Designing a Minibinder Against CutA

A surface that mixes aromatic rings, small hydrophobic groups and charges of both signs poses a chemical problem: a binder must cover the nonpolar parts without stranding the charges beside them. The target here was such a surface, formed mostly by strands and loops of the divalent-cation tolerance protein CutA from Actinomycetota.

Target sequence: MTEAALILVSCVSEEEARTIARGLVDLGFAAGVQRFPITSVYTWRGQVVEDPEWLLVIKTRADRFHDVERFVREHHSYEVPQMVMVPITAGHAPYLAWIDEHTA

Starting binder, 83 residues: SELEEIIEKIEKSLESEQKIIFRRKMQFIEYYIAKAKKGEITEEEREEFMKLVAYMKKFLRKYVSPEDVEELIRLLLELMAEN

Computed backbone of the complex, before any changes:
Amino acid sequence: MTEAALILVSCVSEEEARTIARGLVDLGFAAGVQRFPITSVYTWRGQVVEDPEWLLVIKTRADRFHDVERFVREHHSYEVPQMVMVPITAGHAPYLAWIDEHTA
Amino acid sequence: SELEEIIEKIEKSLESEQKIIFRRKMQFIEYYIAKAKKGEITEEEREEFMKLVAYMKKFLRKYVSPEDVEELIRLLLELMAEN
């Protein structure tokens, strides 16, 4: 039995985020994807930097992680994208059903 | 260090978006070098390191002088080979 999950991916640009989001939905690897600008704060060479990036929140079934990862790696500017999966432990039942039904 | 100097030189020659890409690619290249220094790197991870360096070279060739690209690549390969 598969459970719904969120996959979070950071992208360098809106265009990259848009391309990946549309592709994931078109191929059925995700039921839906939200994308929005973020500021990434991290240490680079002993200094704190703040870089504009774009976050994808990918609504899918957990068993699609490999398919999502492969697609993202093929279309991402970074060979190792910032990508994690978070299981959905509770949600509105009709919405969770929607995710399952629209993930191929 | 020679590595820090070439990284700074390359970064200065890149535009904002390219700088972000360069920084993110370097994070994982250096992650594998750090694992090698600790004696924790697997052969599979050494192969992954080599792929990441190849991708970095291909990316930088579009924006950075061949001399600076080759210097960075040489230094990264030397660090891995030492460990």

All structures and changes in binding came from computation, and none was measured at the bench.

The binder's second helix lay across the site, reaching target V12, Y42, W44, R45, D51 to E53 and S77 to V80. Its first helix met target W44 and R45, and its third met E79 and V80. Each variant was built on the current lead, the best design up to that point.

Under I7N, predicted affinity moved downward. The isoleucine, in the first helix, had rested against target W44 and R45, and a small polar amide probably covers these poorly. The variant could not be placed reliably, so its contacts were unknown.

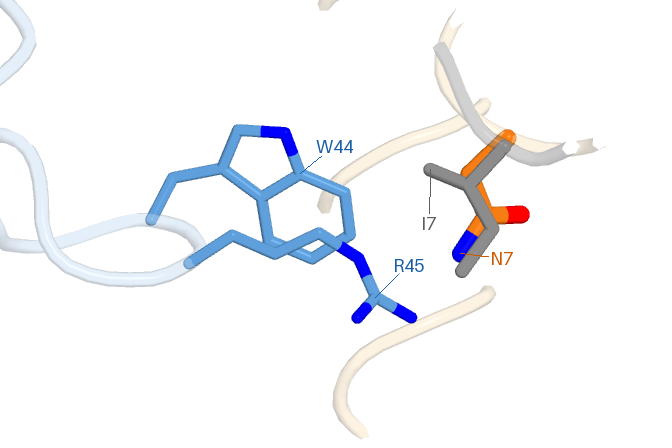
I7N near target W44 and R45, with the old side chain gray, the new one orange and target residues blue. These views use one predicted model apiece and draw its polar contacts as dashes; the text goes by what most predictions agree on, which may be fewer bonds.

Relative to the current lead, E17D weakened the modelled association. The glutamate, early in the second helix, had lain against target V12. Aspartate keeps the charge but offers less hydrocarbon and reach, a tentative explanation since no dependable pose emerged.

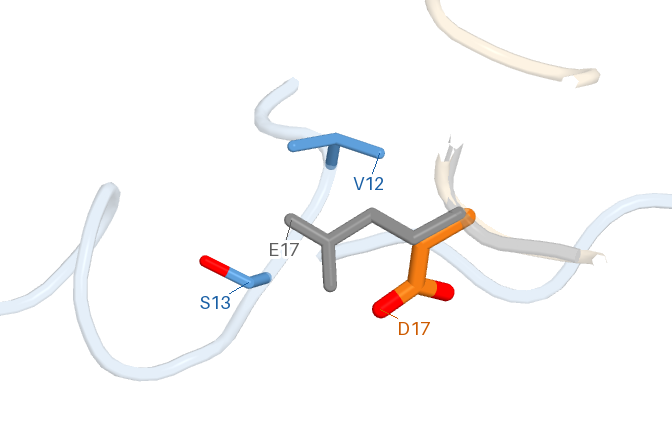
E17D near target V12 and S13.

With E4M, expected affinity went down. This first-helix glutamate had packed against target R45 and formed a salt bridge with it. Methionine cannot pair with a charge, although an uncertain pose left the cause unresolved.

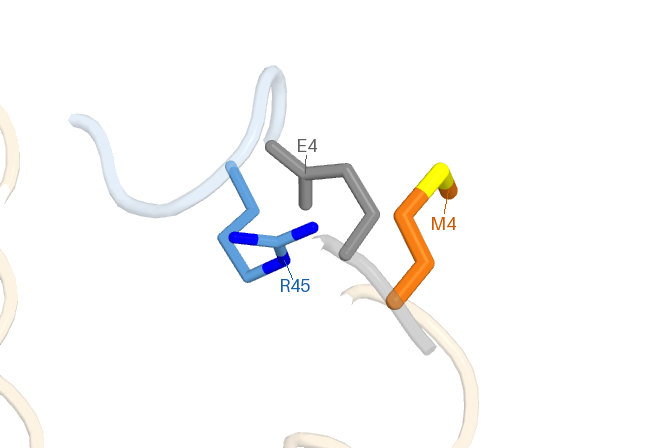
E4M near target R45.

Under R24Q, computed affinity fell. From the second helix, the arginine had lain against target Y42 and Y78 while pairing with E53. Shorter, neutral glutamine seems ill suited to that double job, but the model could not settle on a placement.

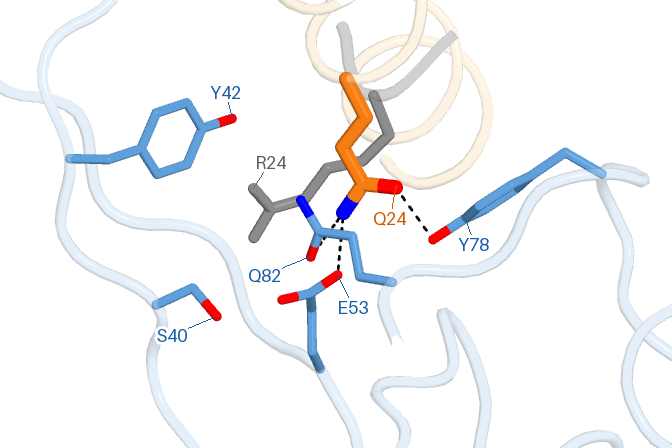
R24Q near target Y42, E53 and Y78.

R23K strengthened the predicted association and became the current lead. Like arginine, this second-helix lysine packed against target W44 and paired with D51, so the contacts did not explain the gain. Binder E4 lost its salt bridge to target R45, which suggested that this pair was dispensable.

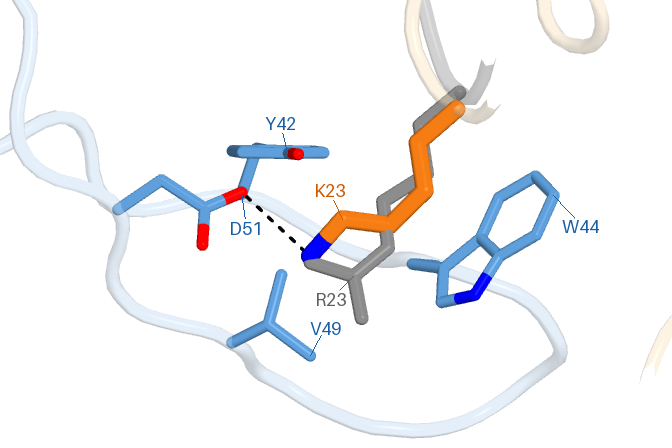
R23K near target W44 and D51.

With I21F, modelled affinity dropped sharply. The isoleucine had fitted against target V12 and S77 from the second helix. A rigid ring may be the wrong shape there, though no trustworthy pose was available to show it.

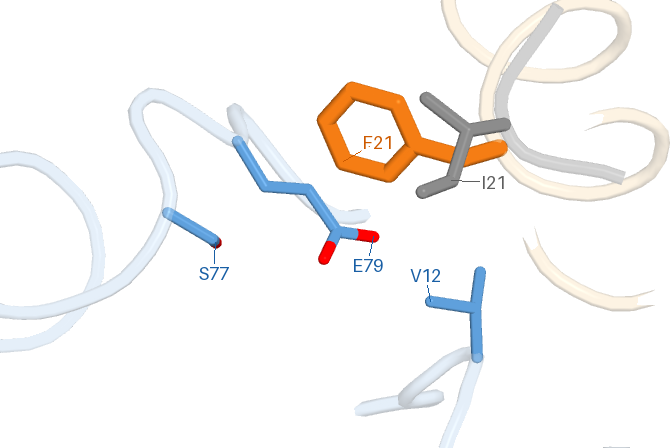
I21F near target V12 and S77.

Under E17S+I20L+R24K, predicted affinity moved downward. In the second helix, serine only grazed target V12, leucine kept V12, D51 and E53 but lost P52, and lysine kept E53 and Y78 but lost Y42. Binder E4 regained its bridge to target R45, and binder K25 reached Y78. Thinner packing probably outweighed these gains, but no single change could be blamed.

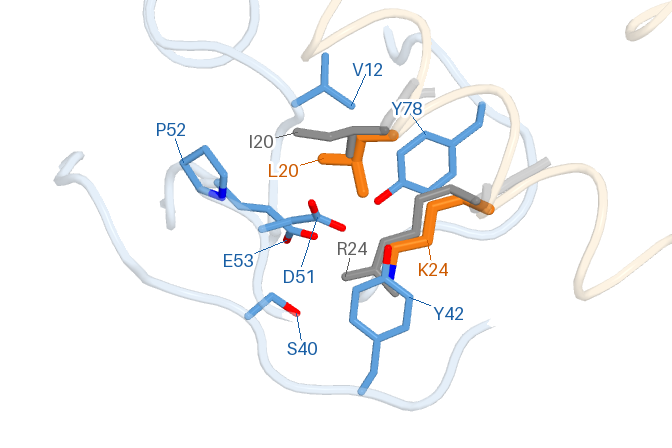
I20L and R24K near target V12, Y42, P52, E53 and Y78.

E11D+I21L+R24K greatly weakened the computed association. Binder E11, in the first helix, had hydrogen-bonded to target W44 and packed against it, whereas the shorter aspartate held no lasting contact. L21 and K24 kept their predecessors' partners, with L21 adding target Y78, and binder I20 slipped off E53. The lost hydrogen bond was one possible cause among several.

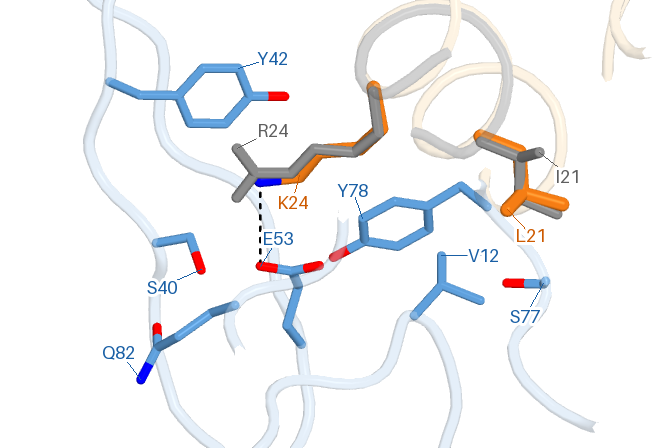
R24K and I21L near target V12, Y42, E53, S77 and Y78.

With S65K, expected affinity held about steady, and the lead stayed as it was. Neither side chain at this loop position made persistent contact with the target, so the added charge presumably had nothing to act on.

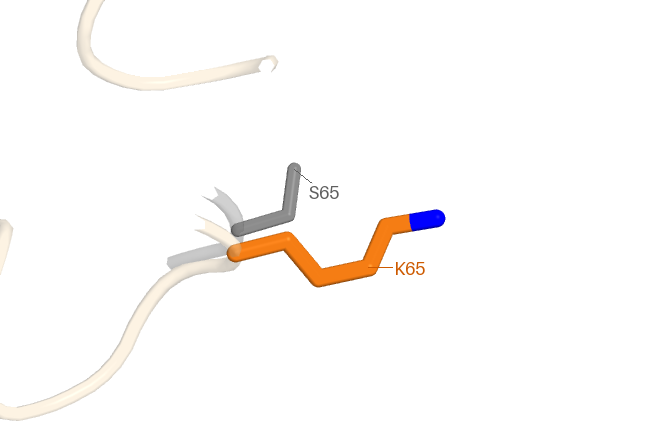
S65K, with no target residue close enough to draw.

Under R24N+F28N+E30A, predicted affinity fell steeply. Along the second helix, N24 kept target Y78 but lost Y42 and E53, N28 put a polar amide where a ring had covered V80, and A30 gave up the salt bridge to R45. Binder L52 also left target E79. New contacts from binder E4 to target R45 and binder Q27 to target W44 apparently could not offset the combined losses.

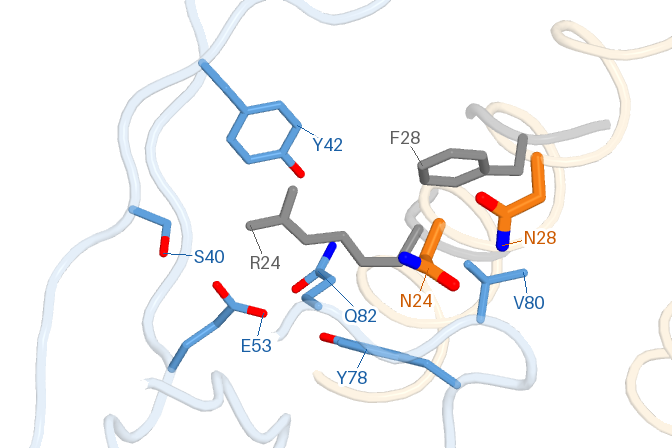
R24N and F28N near target Y42, E53, Y78 and V80.

E30D strengthened the modelled association and was carried forward. Aspartate preserved the salt bridge to target R45, and binder F22 now packed against target W44. The shorter acid may have let the second helix settle closer to the tryptophan.

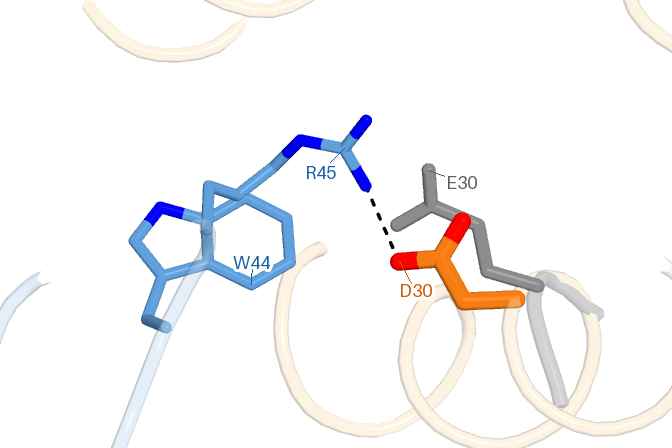
E30D near target W44 and R45.

With K25R+Y55G+M56L, computed affinity went up, and all three changes entered the lead. Arginine kept lysine's salt bridge to target E79 and added a hydrogen bond to the S77 backbone, a contact the lysine had made in the starting design but since lost. Its broad guanidinium group is well suited to serving both partners. In the third helix, glycine only brushed E79, where tyrosine had packed, and position 56 stayed clear of the target. Binder I21 gained target Y78, while binder E11 and I20 lost packing against W44 and E53, respectively. Arginine was a plausible contributor, but its effect was not isolated.

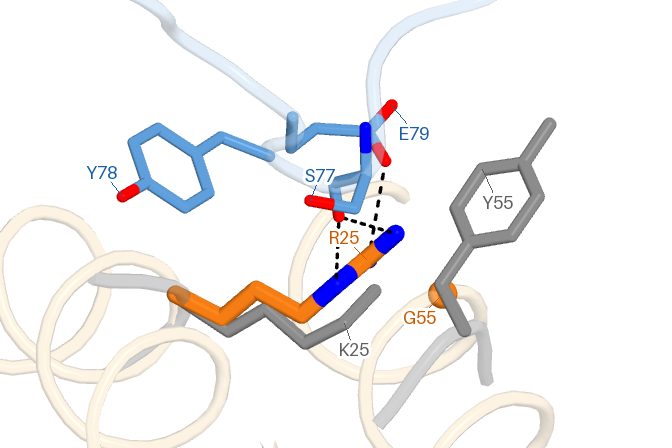
K25R and Y55G near target S77, Y78 and E79.

Under E17D+R25M+M26Y, predicted affinity moved far downward. D17 only skimmed target V12 and S13. M25 lay against target Y78 but lost the bonds to S77 and E79, while Y26 stayed on W44 as methionine had. Binder D30 lost its bridge to target R45, although binder E11 and I20 recovered their packing. The missing polar bonds probably mattered, and E17D had already been unfavorable alone.

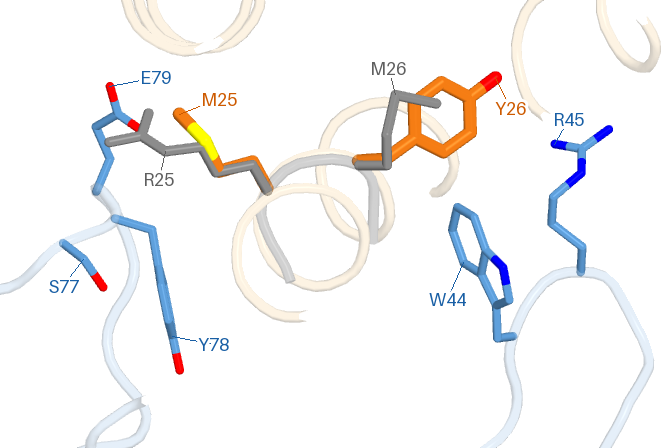
R25M and M26Y near target W44, S77, Y78 and E79.

E15T+E48L+L52Y strengthened the expected association and became the current lead. Position 15, in a loop, and position 48, in the third helix, had no regular target contact before or after. Y52 spanned target E79 and V80, where leucine had by then covered only E79, and binder R25 added packing against E79. The larger ring may have filled out this edge, though removing two acids near a rather acidic site could also have helped. The gain came despite binder I7 leaving target W44 and binder K51 approaching the similarly charged target R73.

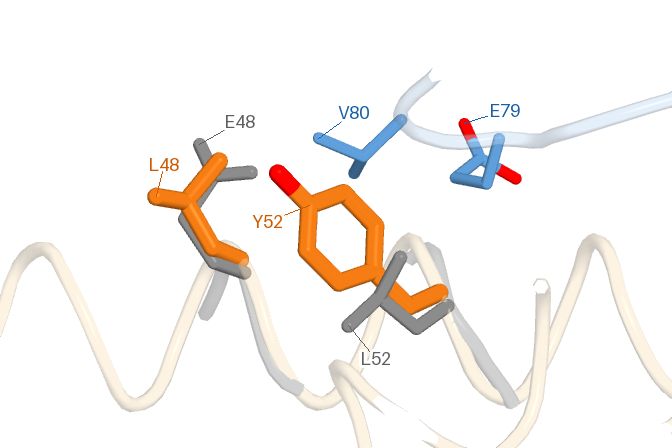
L52Y and E48L near target E79 and V80.

With I21L, modelled affinity went down sharply. Leucine touched the same target residues as isoleucine, V12, S77 and Y78, and the only contact lost was binder R25's packing against target E79. That hardly explained so large a drop. Together with the phenylalanine result, it suggested a need for isoleucine's particular branched shape, and this change may also have hurt the earlier triple variant containing it.

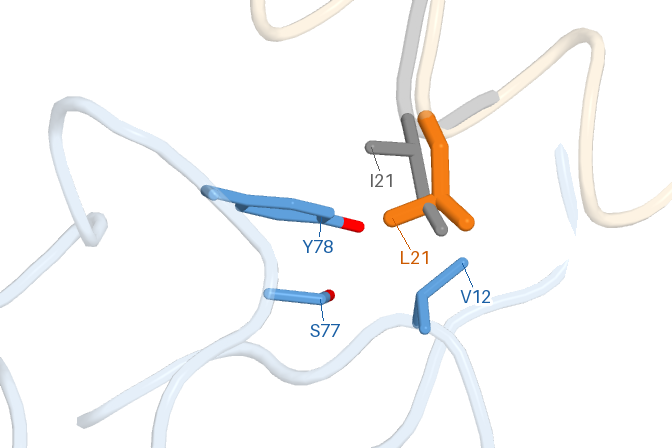
I21L near target V12, S77 and Y78.

Under L3M+R25W+F28A, predicted affinity dropped steeply. Position 3, in the first helix, remained only in glancing contact with target R45. W25 packed against target Y78 and E79 but lost the hydrogen bond to S77 and the salt bridge, and A28 no longer reached V80. Binder I20 regained target E53, and binder R24 added a hydrogen bond to Y42 and packing against Q82. These gains seemingly could not replace the lost charge and ring.

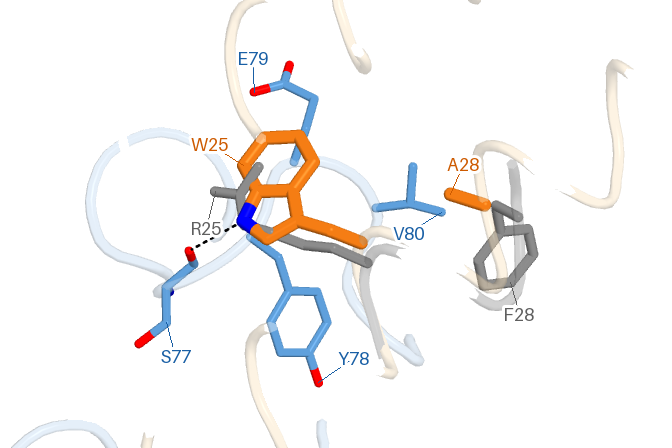
R25W and F28A near target S77, Y78, E79 and V80.

The best design overall carried E15T+R23K+K25R+E30D+E48L+L52Y+Y55G+M56L. It had a confidently modelled interface and was predicted to bind far better than the start.

Final binder: SELEEIIEKIEKSLTSEQKIIFKRRMQFIDYYIAKAKKGEITEEERELFMKYVAGLKKFLRKYVSPEDVEELIRLLLELMAEN

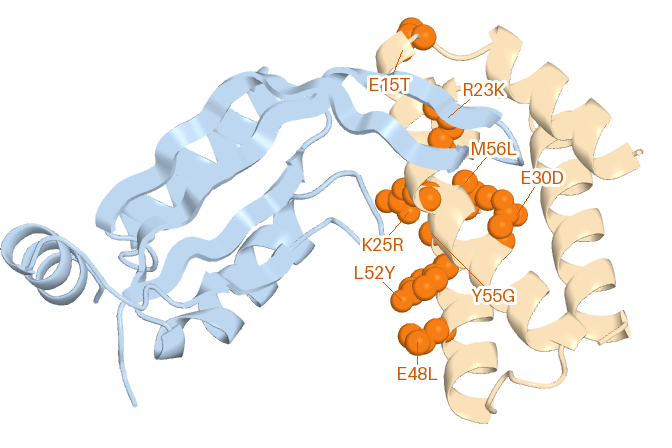
The final complex, with the target pale blue, the binder pale orange and side chains differing from the start as orange spheres.

For this target, the predictions favored a second helix that combined matched charges with close packing. They preferred lysine at binder position 23 for target W44 and D51, arginine at 24 for Y42, Y78 and E53, and aspartate at 30 for R45. Around target V12, they favored glutamate at 17 and isoleucine at 21, while in the first helix I7 and E4 fared better than their replacements.

Support was less direct, coming from combined changes, for binder E11 bonding to target W44, I20 covering V12 and P52, R25 joining S77 and E79, and the rings of F28 and Y52 over V80. The predictions argued against shortening the acids at binder positions 11 and 17, removing the positive charges at 24 and 25, or shrinking F28. They also disfavored treating hydrophobic side chains as interchangeable, since even leucine was a poor substitute for isoleucine at position 21.